The target is an ArnR1-like winged helix-turn-helix domain-containing protein from a marine sediment metagenome.

Target sequence: MEKIYPKSYGGYSYEIMDEKAYERFWWGKRPSSKEAFEAWLFDPHKTQHQIMKMYGKKNITFSNVGYNIQELMKAGIIRRFKREGYVKGERKKRRGEFDIFAEILYLANEGGVTKTTIVYQVNLNFTIVERHLSNLLERGLIEIIDELYETTDRGVQFLHHYEEIEKLGMAS

Starting minibinder: SRRRRRQLAQDERKLARLRAQLRQARRAHARAGSPELATAYRSYIILLPLHIDMVEGEIRRLRRQ

All structures here are computed, and each effect on binding comes from a calculation rather than an experiment.

## Round 1

Does E36Q/A40V/E58K enhance binding to the target? No, predicted binding falls sharply, and no reliable pose emerges. In the binder's second helix, Glu36 grazes target Leu168, Ala40 sits against Leu168 and Met170, and Glu58 lies on Arg131. Branched valine may crowd its site, and lysine may repel the arginine. The starting design remains the parent.

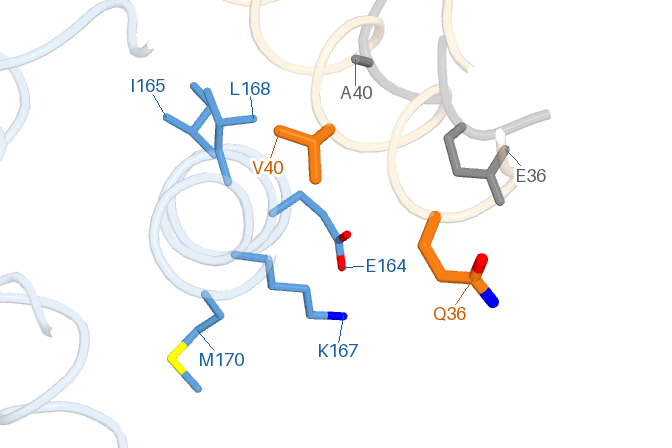
A40V and E36Q near target Leu168 and Met170, with old side chains gray, new ones orange and target residues blue. These views use one predicted model apiece and draw its polar contacts as dashes; a bond that most other predictions lack is treated as absent in the text.

## Round 2

With D11N/T39K/H51M, is binding tightened or loosened? Tightened, by the look of the prediction, and this variant becomes the parent. The pose shifts. Lys39 keeps threonine's contact with target Glu164 and adds a salt bridge. Met51 gives up histidine's hydrogen bond to target Glu97 but still rests on Glu97, Phe98 and Phe101, where a flexible, nonpolar chain may suit the aromatic rings. Position 11, in the first helix, makes no lasting contact either way.

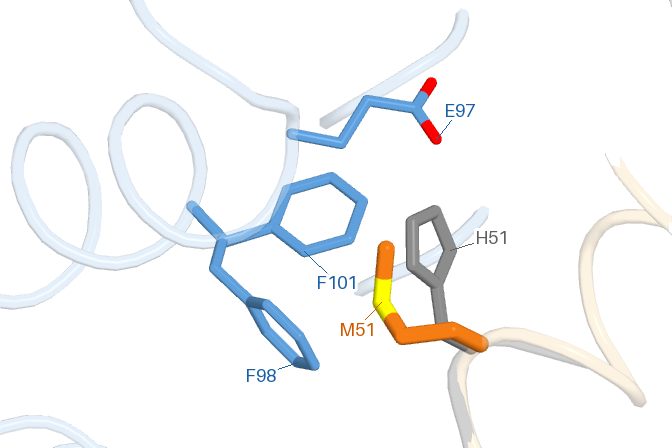
H51M beside target Glu97, Phe98 and Phe101.

## Round 3

If E36K/Y44M/I46M were made, would the binder lose grip? Yes, its modelled grip would loosen greatly. Position 36 still grazes target Leu168, position 46 stays on His161, and Met44 adds Met170 to tyrosine's contact with Ile165. But the binder moves, parting its Leu48 from target Phe98 and its Met51 from Phe101. Those aromatic contacts may be worth more than the new one.

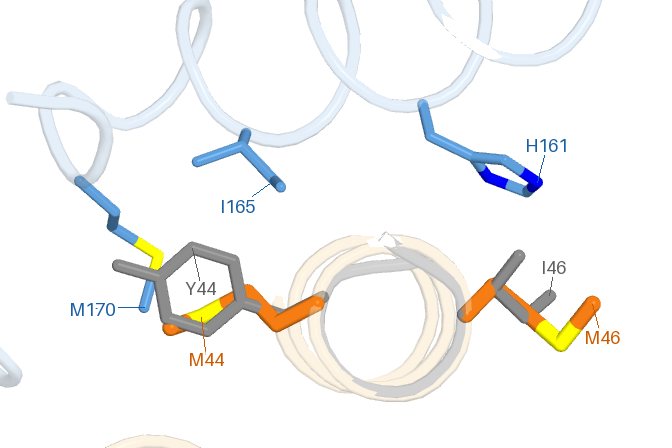
Y44M and I46M near target His161, Ile165 and Met170, with the old binder laid onto the new pose.

## Round 4

Does L18V/S43E/I46D enhance binding? No, it is predicted to reduce binding severely, leaving no trustworthy pose. In the parent, Ser43 hydrogen-bonds to target His161 and touches Ile165, Ile46 leans on His161, and Leu18 has no steady partner. The new acids probably fit poorly so near target Glu164.

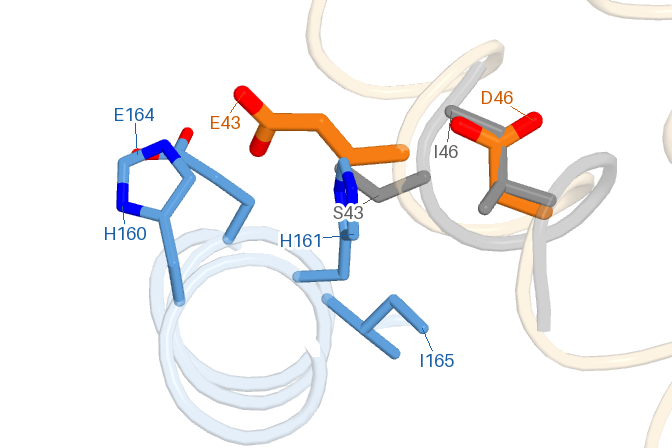
S43E and I46D overlaid on the parent's pose, near target His161, Glu164 and Ile165.

## Round 5

With I46Y/L47W/L48W, is binding tightened or loosened? Much loosened, the model suggests. Leu47 lies among target Phe98, Phe158, His161 and Ile165. Tryptophan there leaves Ile165, reaches Leu141, Arg154 and Gln157, and hydrogen-bonds to His161. Trp48 adds target Ala171 to Phe98, while Tyr46 only brushes His161. Despite other new contacts, the bulky rings seem to displace the helix, which loses its Lys39 salt bridge and Ser43 hydrogen bond.

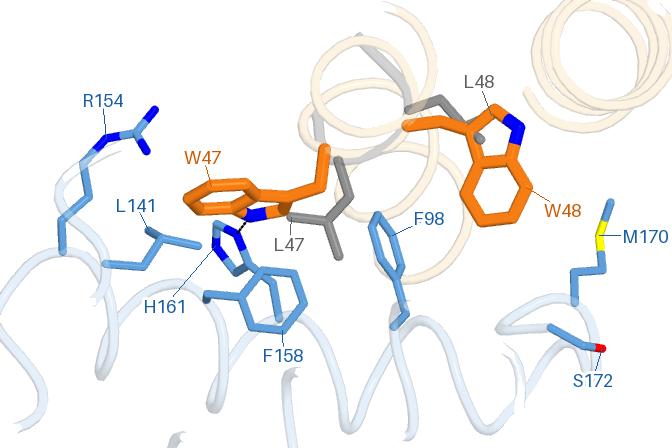
L47W and L48W near target Phe98, Phe158 and His161.

## Round 6

Would K39H/L50I/M51I cost the binder its grip? Yes, the computed grip is far weaker. His39 loses the salt bridge to target Glu164. Ile50 keeps leucine's contact with Phe158 but not Arg139, and Ile51 keeps the phenylalanines but not Glu97. Binder Leu47 gains target Tyr162 as the pose shifts, but isoleucine, branched close to the backbone, may lack the reach these sites need.

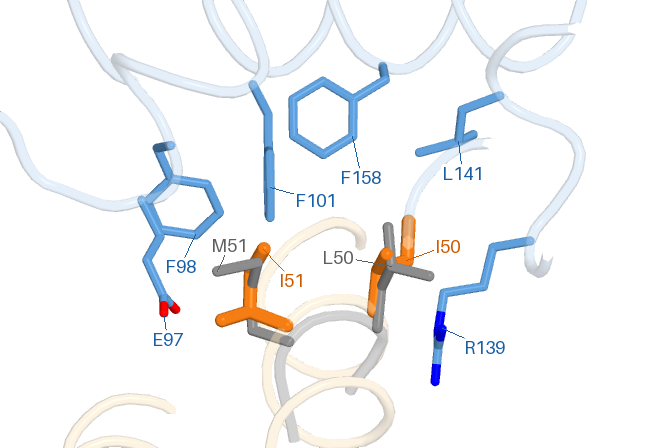
M51I and L50I near target Glu97, Phe101, Arg139 and Phe158.

## Round 7

Does Y41W/I46E/L50V enhance binding? No, expected binding drops steeply, and the binder cannot be placed reliably. Tyr41, on target Met170, grows larger; Ile46, on His161, becomes charged; and Leu50, on Arg139 and Phe158, shrinks. Any of these could spoil the nonpolar packing.

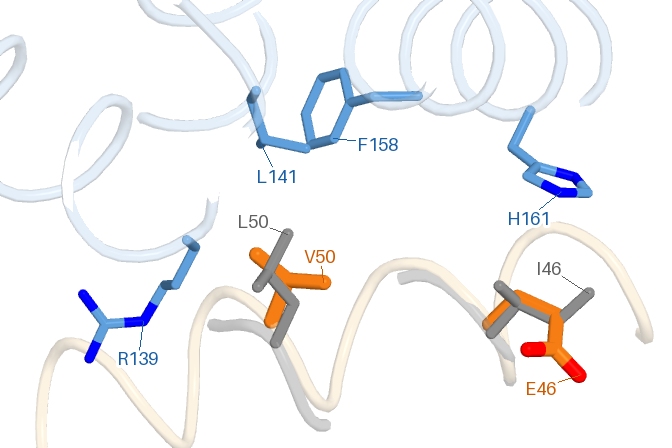
L50V and I46E overlaid on the parent's pose, near target Arg139, Phe158 and His161.

## Round 8

With E36D/Y44F/L47A, is binding tightened or loosened? Greatly loosened in the prediction, with no dependable pose. The first swaps are mild, shortening an acid beside target Leu168 and removing a hydroxyl from the ring on Ile165. Alanine at 47 is the likelier cause, since it cannot fill leucine's space among target Phe98, Phe158, His161 and Ile165.

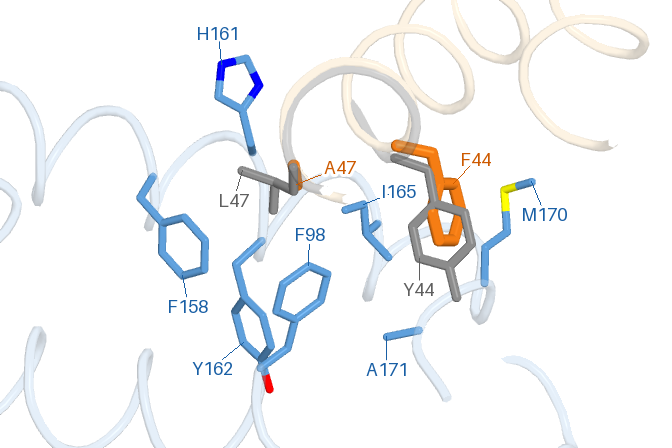
L47A and Y44F near target Phe98, Phe158, His161 and Ile165.

## Round 9

If K39N/Y44K/L47N were made, would the grip slip? Yes, it is predicted to slip a long way, and the pose becomes uncertain. Neutral Asn39 cannot form lysine's salt bridge with target Glu164. Lys44 and Asn47 bring polar groups to the greasy surface around target Ile165 and Phe98, which probably offers little in exchange for the water they would shed.

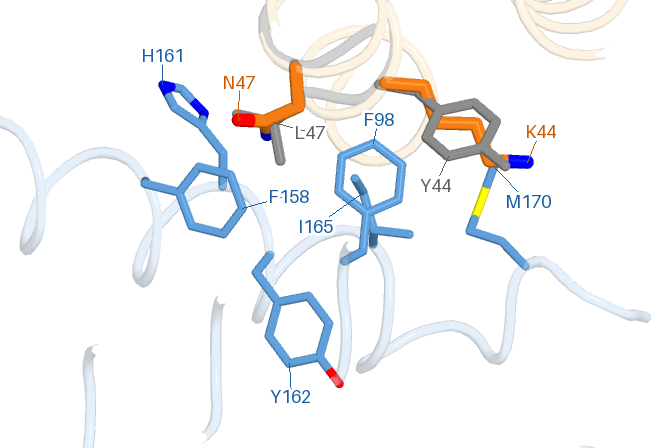
L47N and Y44K overlaid on the parent's pose, near target Phe98, Phe158 and Ile165.

## Round 10

Does L37V/K39L/Y44R enhance binding? No, modelled binding is much reduced, and the pose moves. Val37 only skims target Leu168, which leucine presses against, and Leu39 forfeits the salt bridge to Glu164. Arg44 still meets target Ile165, though a charged chain is probably a poor substitute for a ring there.

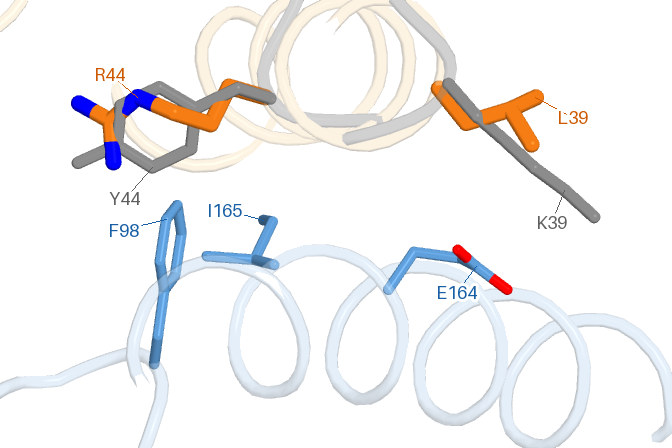
Y44R and K39L near target Phe98, Glu164 and Ile165.

## Round 11

With E36F/L50M/M54R, is binding tightened or loosened? Loosened by a wide margin in the calculation, which finds no convincing pose. Glu36 scarcely meets target Leu168, and methionine preserves the nonpolar character of Leu50. Met54, however, lies against target Phe101, Asn135 and Arg139, so arginine there may bring like charges together.

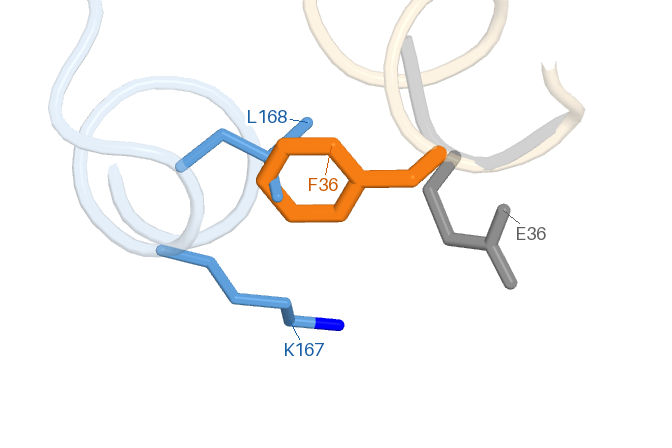
E36F overlaid on the parent's pose, near target Lys167 and Leu168.

## Round 12

Would H29A/K39T/M51D make the binder lose grip? Yes, its predicted grip weakens drastically, and its placement is unclear. His29, in the first helix, has no lasting contact. Thr39 gives up the charge facing target Glu164, while Asp51 puts an acid where methionine meets target Glu97, Phe98 and Phe101. Repulsion and lost packing are both plausible.

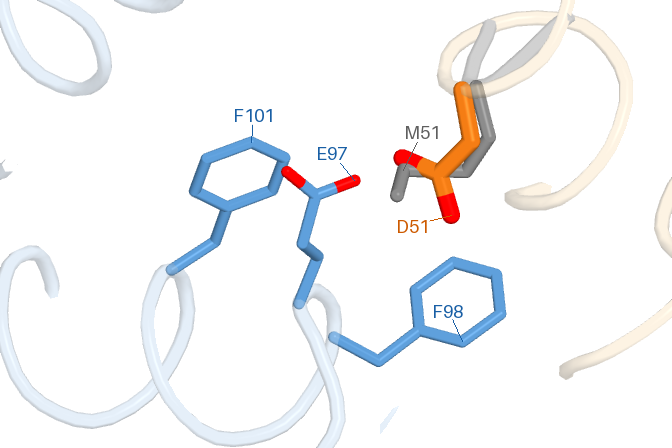
M51D overlaid on the parent's pose, near target Glu97, Phe98 and Phe101.

## Round 13

Does S43D/Y44W/D53Y enhance binding? No, computed binding is far poorer, with no credible pose. Tyrosine cannot keep Asp53's salt bridge to target Arg139, and Trp44 needs more room than tyrosine beside Ile165. Asp43 replaces the serine bonded to target His161 with an acid that Glu164 may repel.

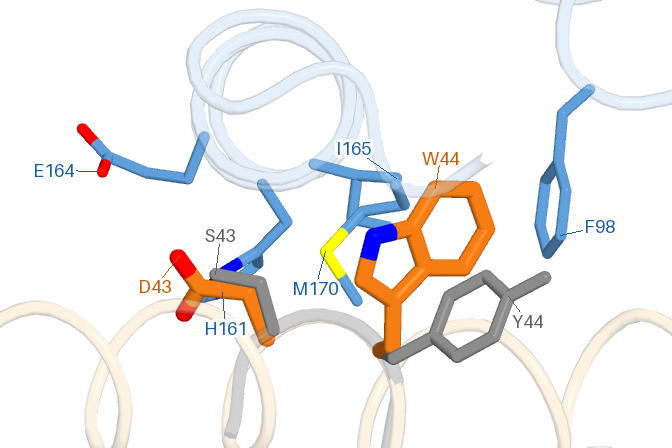
Y44W and S43D overlaid on the parent's pose, near target His161, Glu164 and Ile165.

## Round 14

With R27A/S43E/L50G, is binding tightened or loosened? Heavily loosened, it appears from the model, and the pose is in doubt. Arg27 has no steady target partner. Glu43 again puts an acid near target Glu164, and Gly50 removes the side chain covering Arg139 and Phe158. Glycine also tends to destabilize helices.

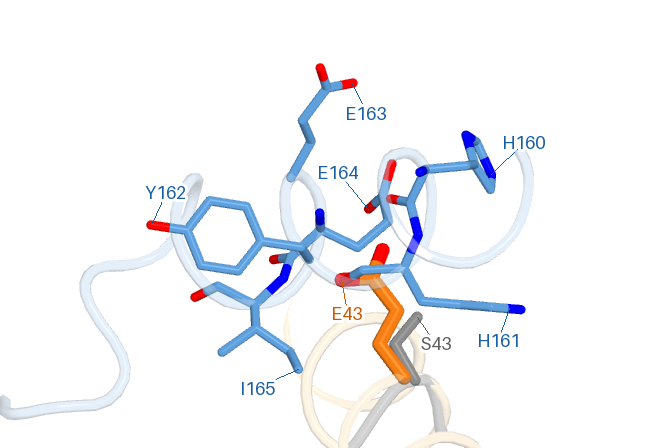
S43E overlaid on the parent's pose, near target His161, Glu164 and Ile165.

## Round 15

If P49N/M54V/R64A were made, would the binder lose grip? No, its predicted grip would tighten greatly, and this variant becomes the parent. Val54 keeps methionine's contacts with target Asn135 and Arg139 but leaves Phe101. Positions 49 and 64 make no steady contact before or after.

As the pose shifts, binder Tyr44 gains target Met170 and Leu47 gains Tyr162, while Ser43 leaves Ile165. Removing a mid-helix proline may let the helix sit better, as may the smaller valine, but the swaps' effects cannot be separated.

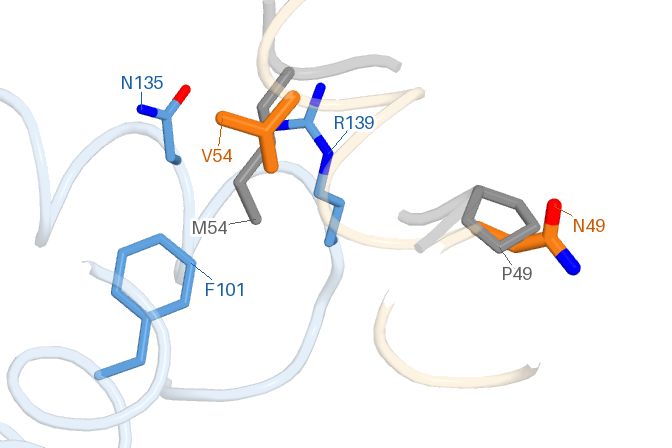
M54V and P49N, with target Phe101, Asn135 and Arg139.

## Round 16

Does K39R/S43A/I46H enhance binding? No, predicted binding falls far below the new parent's. Arg39 retains the salt bridge to target Glu164 but not lysine's packing against it. Ala43 loses serine's hydrogen bond to target His161 and its contact with Glu164, while His46 stays on His161. The missing hydrogen bond may matter, and keeping the charge at 39 is not enough to rescue this combination.

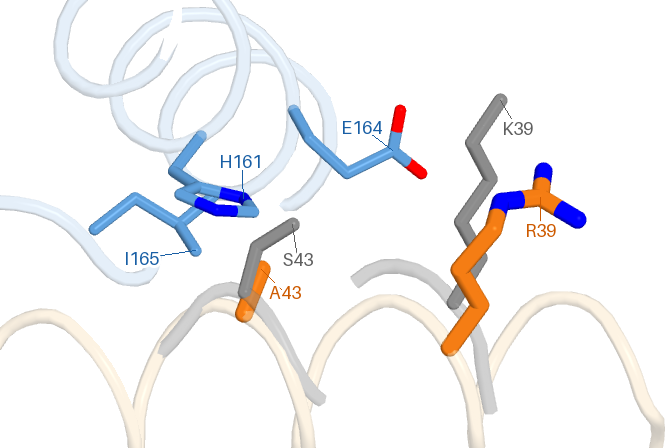
S43A and K39R near target His161, Glu164 and Ile165.

## Round 17

With K39T/M51H/V54M, is binding tightened or loosened? Substantially loosened, going by the prediction. These swaps restore starting residues. Thr39 loses the salt bridge to target Glu164, His51 regains its hydrogen bond to Glu97 but leaves Phe101, and Met54 reaches Phe101 again. Asn49 and Ala64 remain, so they seem insufficient by themselves to sustain the parent's advantage.

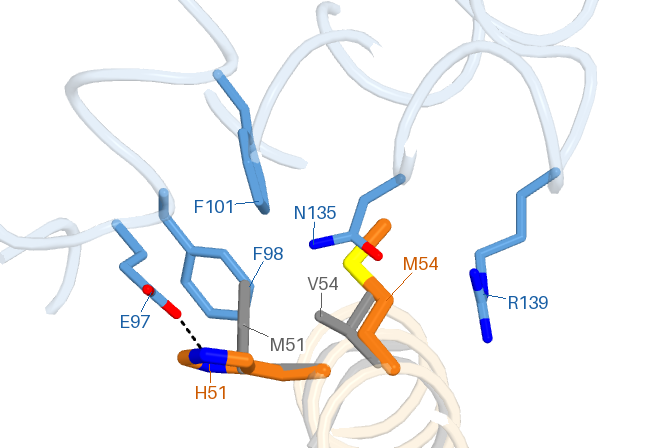
V54M and M51H near target Glu97, Phe98, Phe101, Asn135 and Arg139.

## Round 18

Would L37A/L48V/D53T loosen the grip? Yes, the modelled loss is large. Position 37 only grazes target Leu168 either way, but Val48 nearly loses leucine's contact with Phe98. Thr53 keeps the backbone hydrogen bond to target Arg139 while trading the salt bridge for a hydrogen bond. Both the shorter chain at 48 and the lost charge probably count.

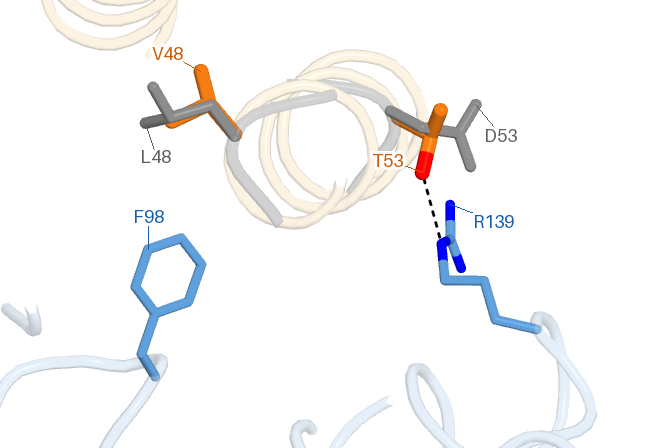
D53T and L48V beside target Arg139 and Phe98.

## Round 19

Does K14Y/Y41G/L50F enhance binding? No, it is expected to reduce binding considerably. Tyr14, in the first helix, touches target Glu97 but cannot form lysine's salt bridge. Gly41 gives up nearly all of tyrosine's packing on target Leu168 and Met170. Phe50 adds target Phe101 and Leu141 to leucine's contacts, so any benefit it brings may be hidden by the other swaps.

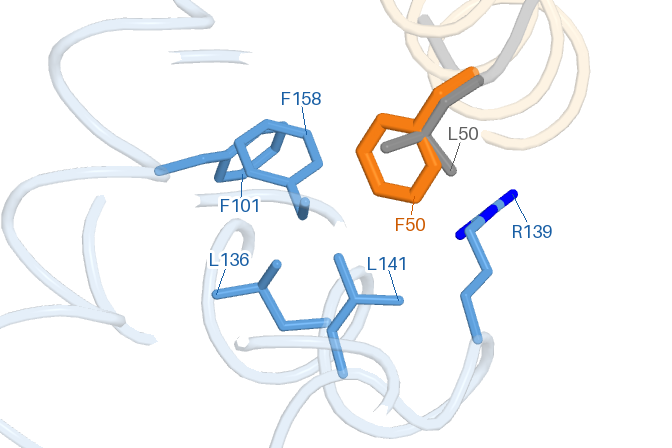
L50F near target Phe101, Arg139, Leu141 and Phe158.

## What this target wants

The best design is the round 15 variant, carrying D11N/T39K/P49N/H51M/M54V/R64A. It is predicted to bind far better than the starting design, with a confidently modelled interface.

Final sequence: SRRRRRQLAQNERKLARLRAQLRQARRAHARAGSPELAKAYRSYIILLNLMIDVVEGEIRRLRAQ

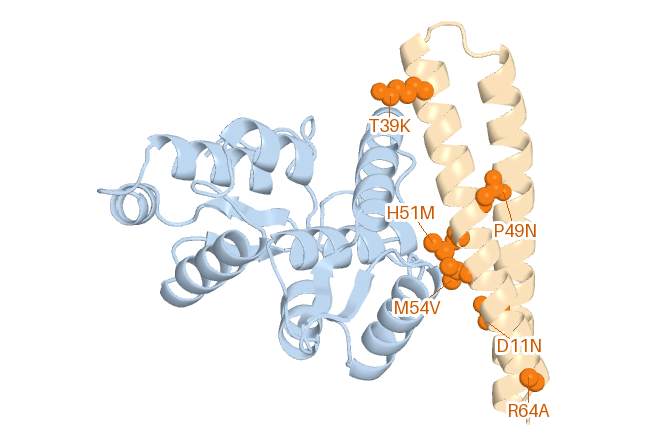
The whole final complex, with the target pale blue, the binder pale orange and side chains that differ from the start as orange spheres.

Every round combines swaps, so preferences at single positions are inferences. The predictions favor a second helix without proline at 49 that lays nonpolar side chains along the target's aromatic surface. Binder Leu47 sits at the center, against target Phe98, Phe158, His161, Tyr162 and Ile165, flanked by Ile46, Leu48, Leu50, flexible Met51 and compact Val54. Binder Ala40, Tyr41 and Tyr44 cover the patch formed by target Ile165, Leu168 and Met170.

Around this core, the predictions favor a small hydrogen-bonding serine at 43 for target His161, and complementary charges: binder Lys14 with target Glu97, Lys39 with Glu164, Asp53 with Arg139 and Glu58 with Arg131.

They disfavor acids at binder positions 43, 46 and 51, positive charges at 44, 54 and 58, and shorter side chains at 41, 47, 48 and 50. Large rings that add contacts at the expense of existing salt bridges and hydrogen bonds also appear best avoided.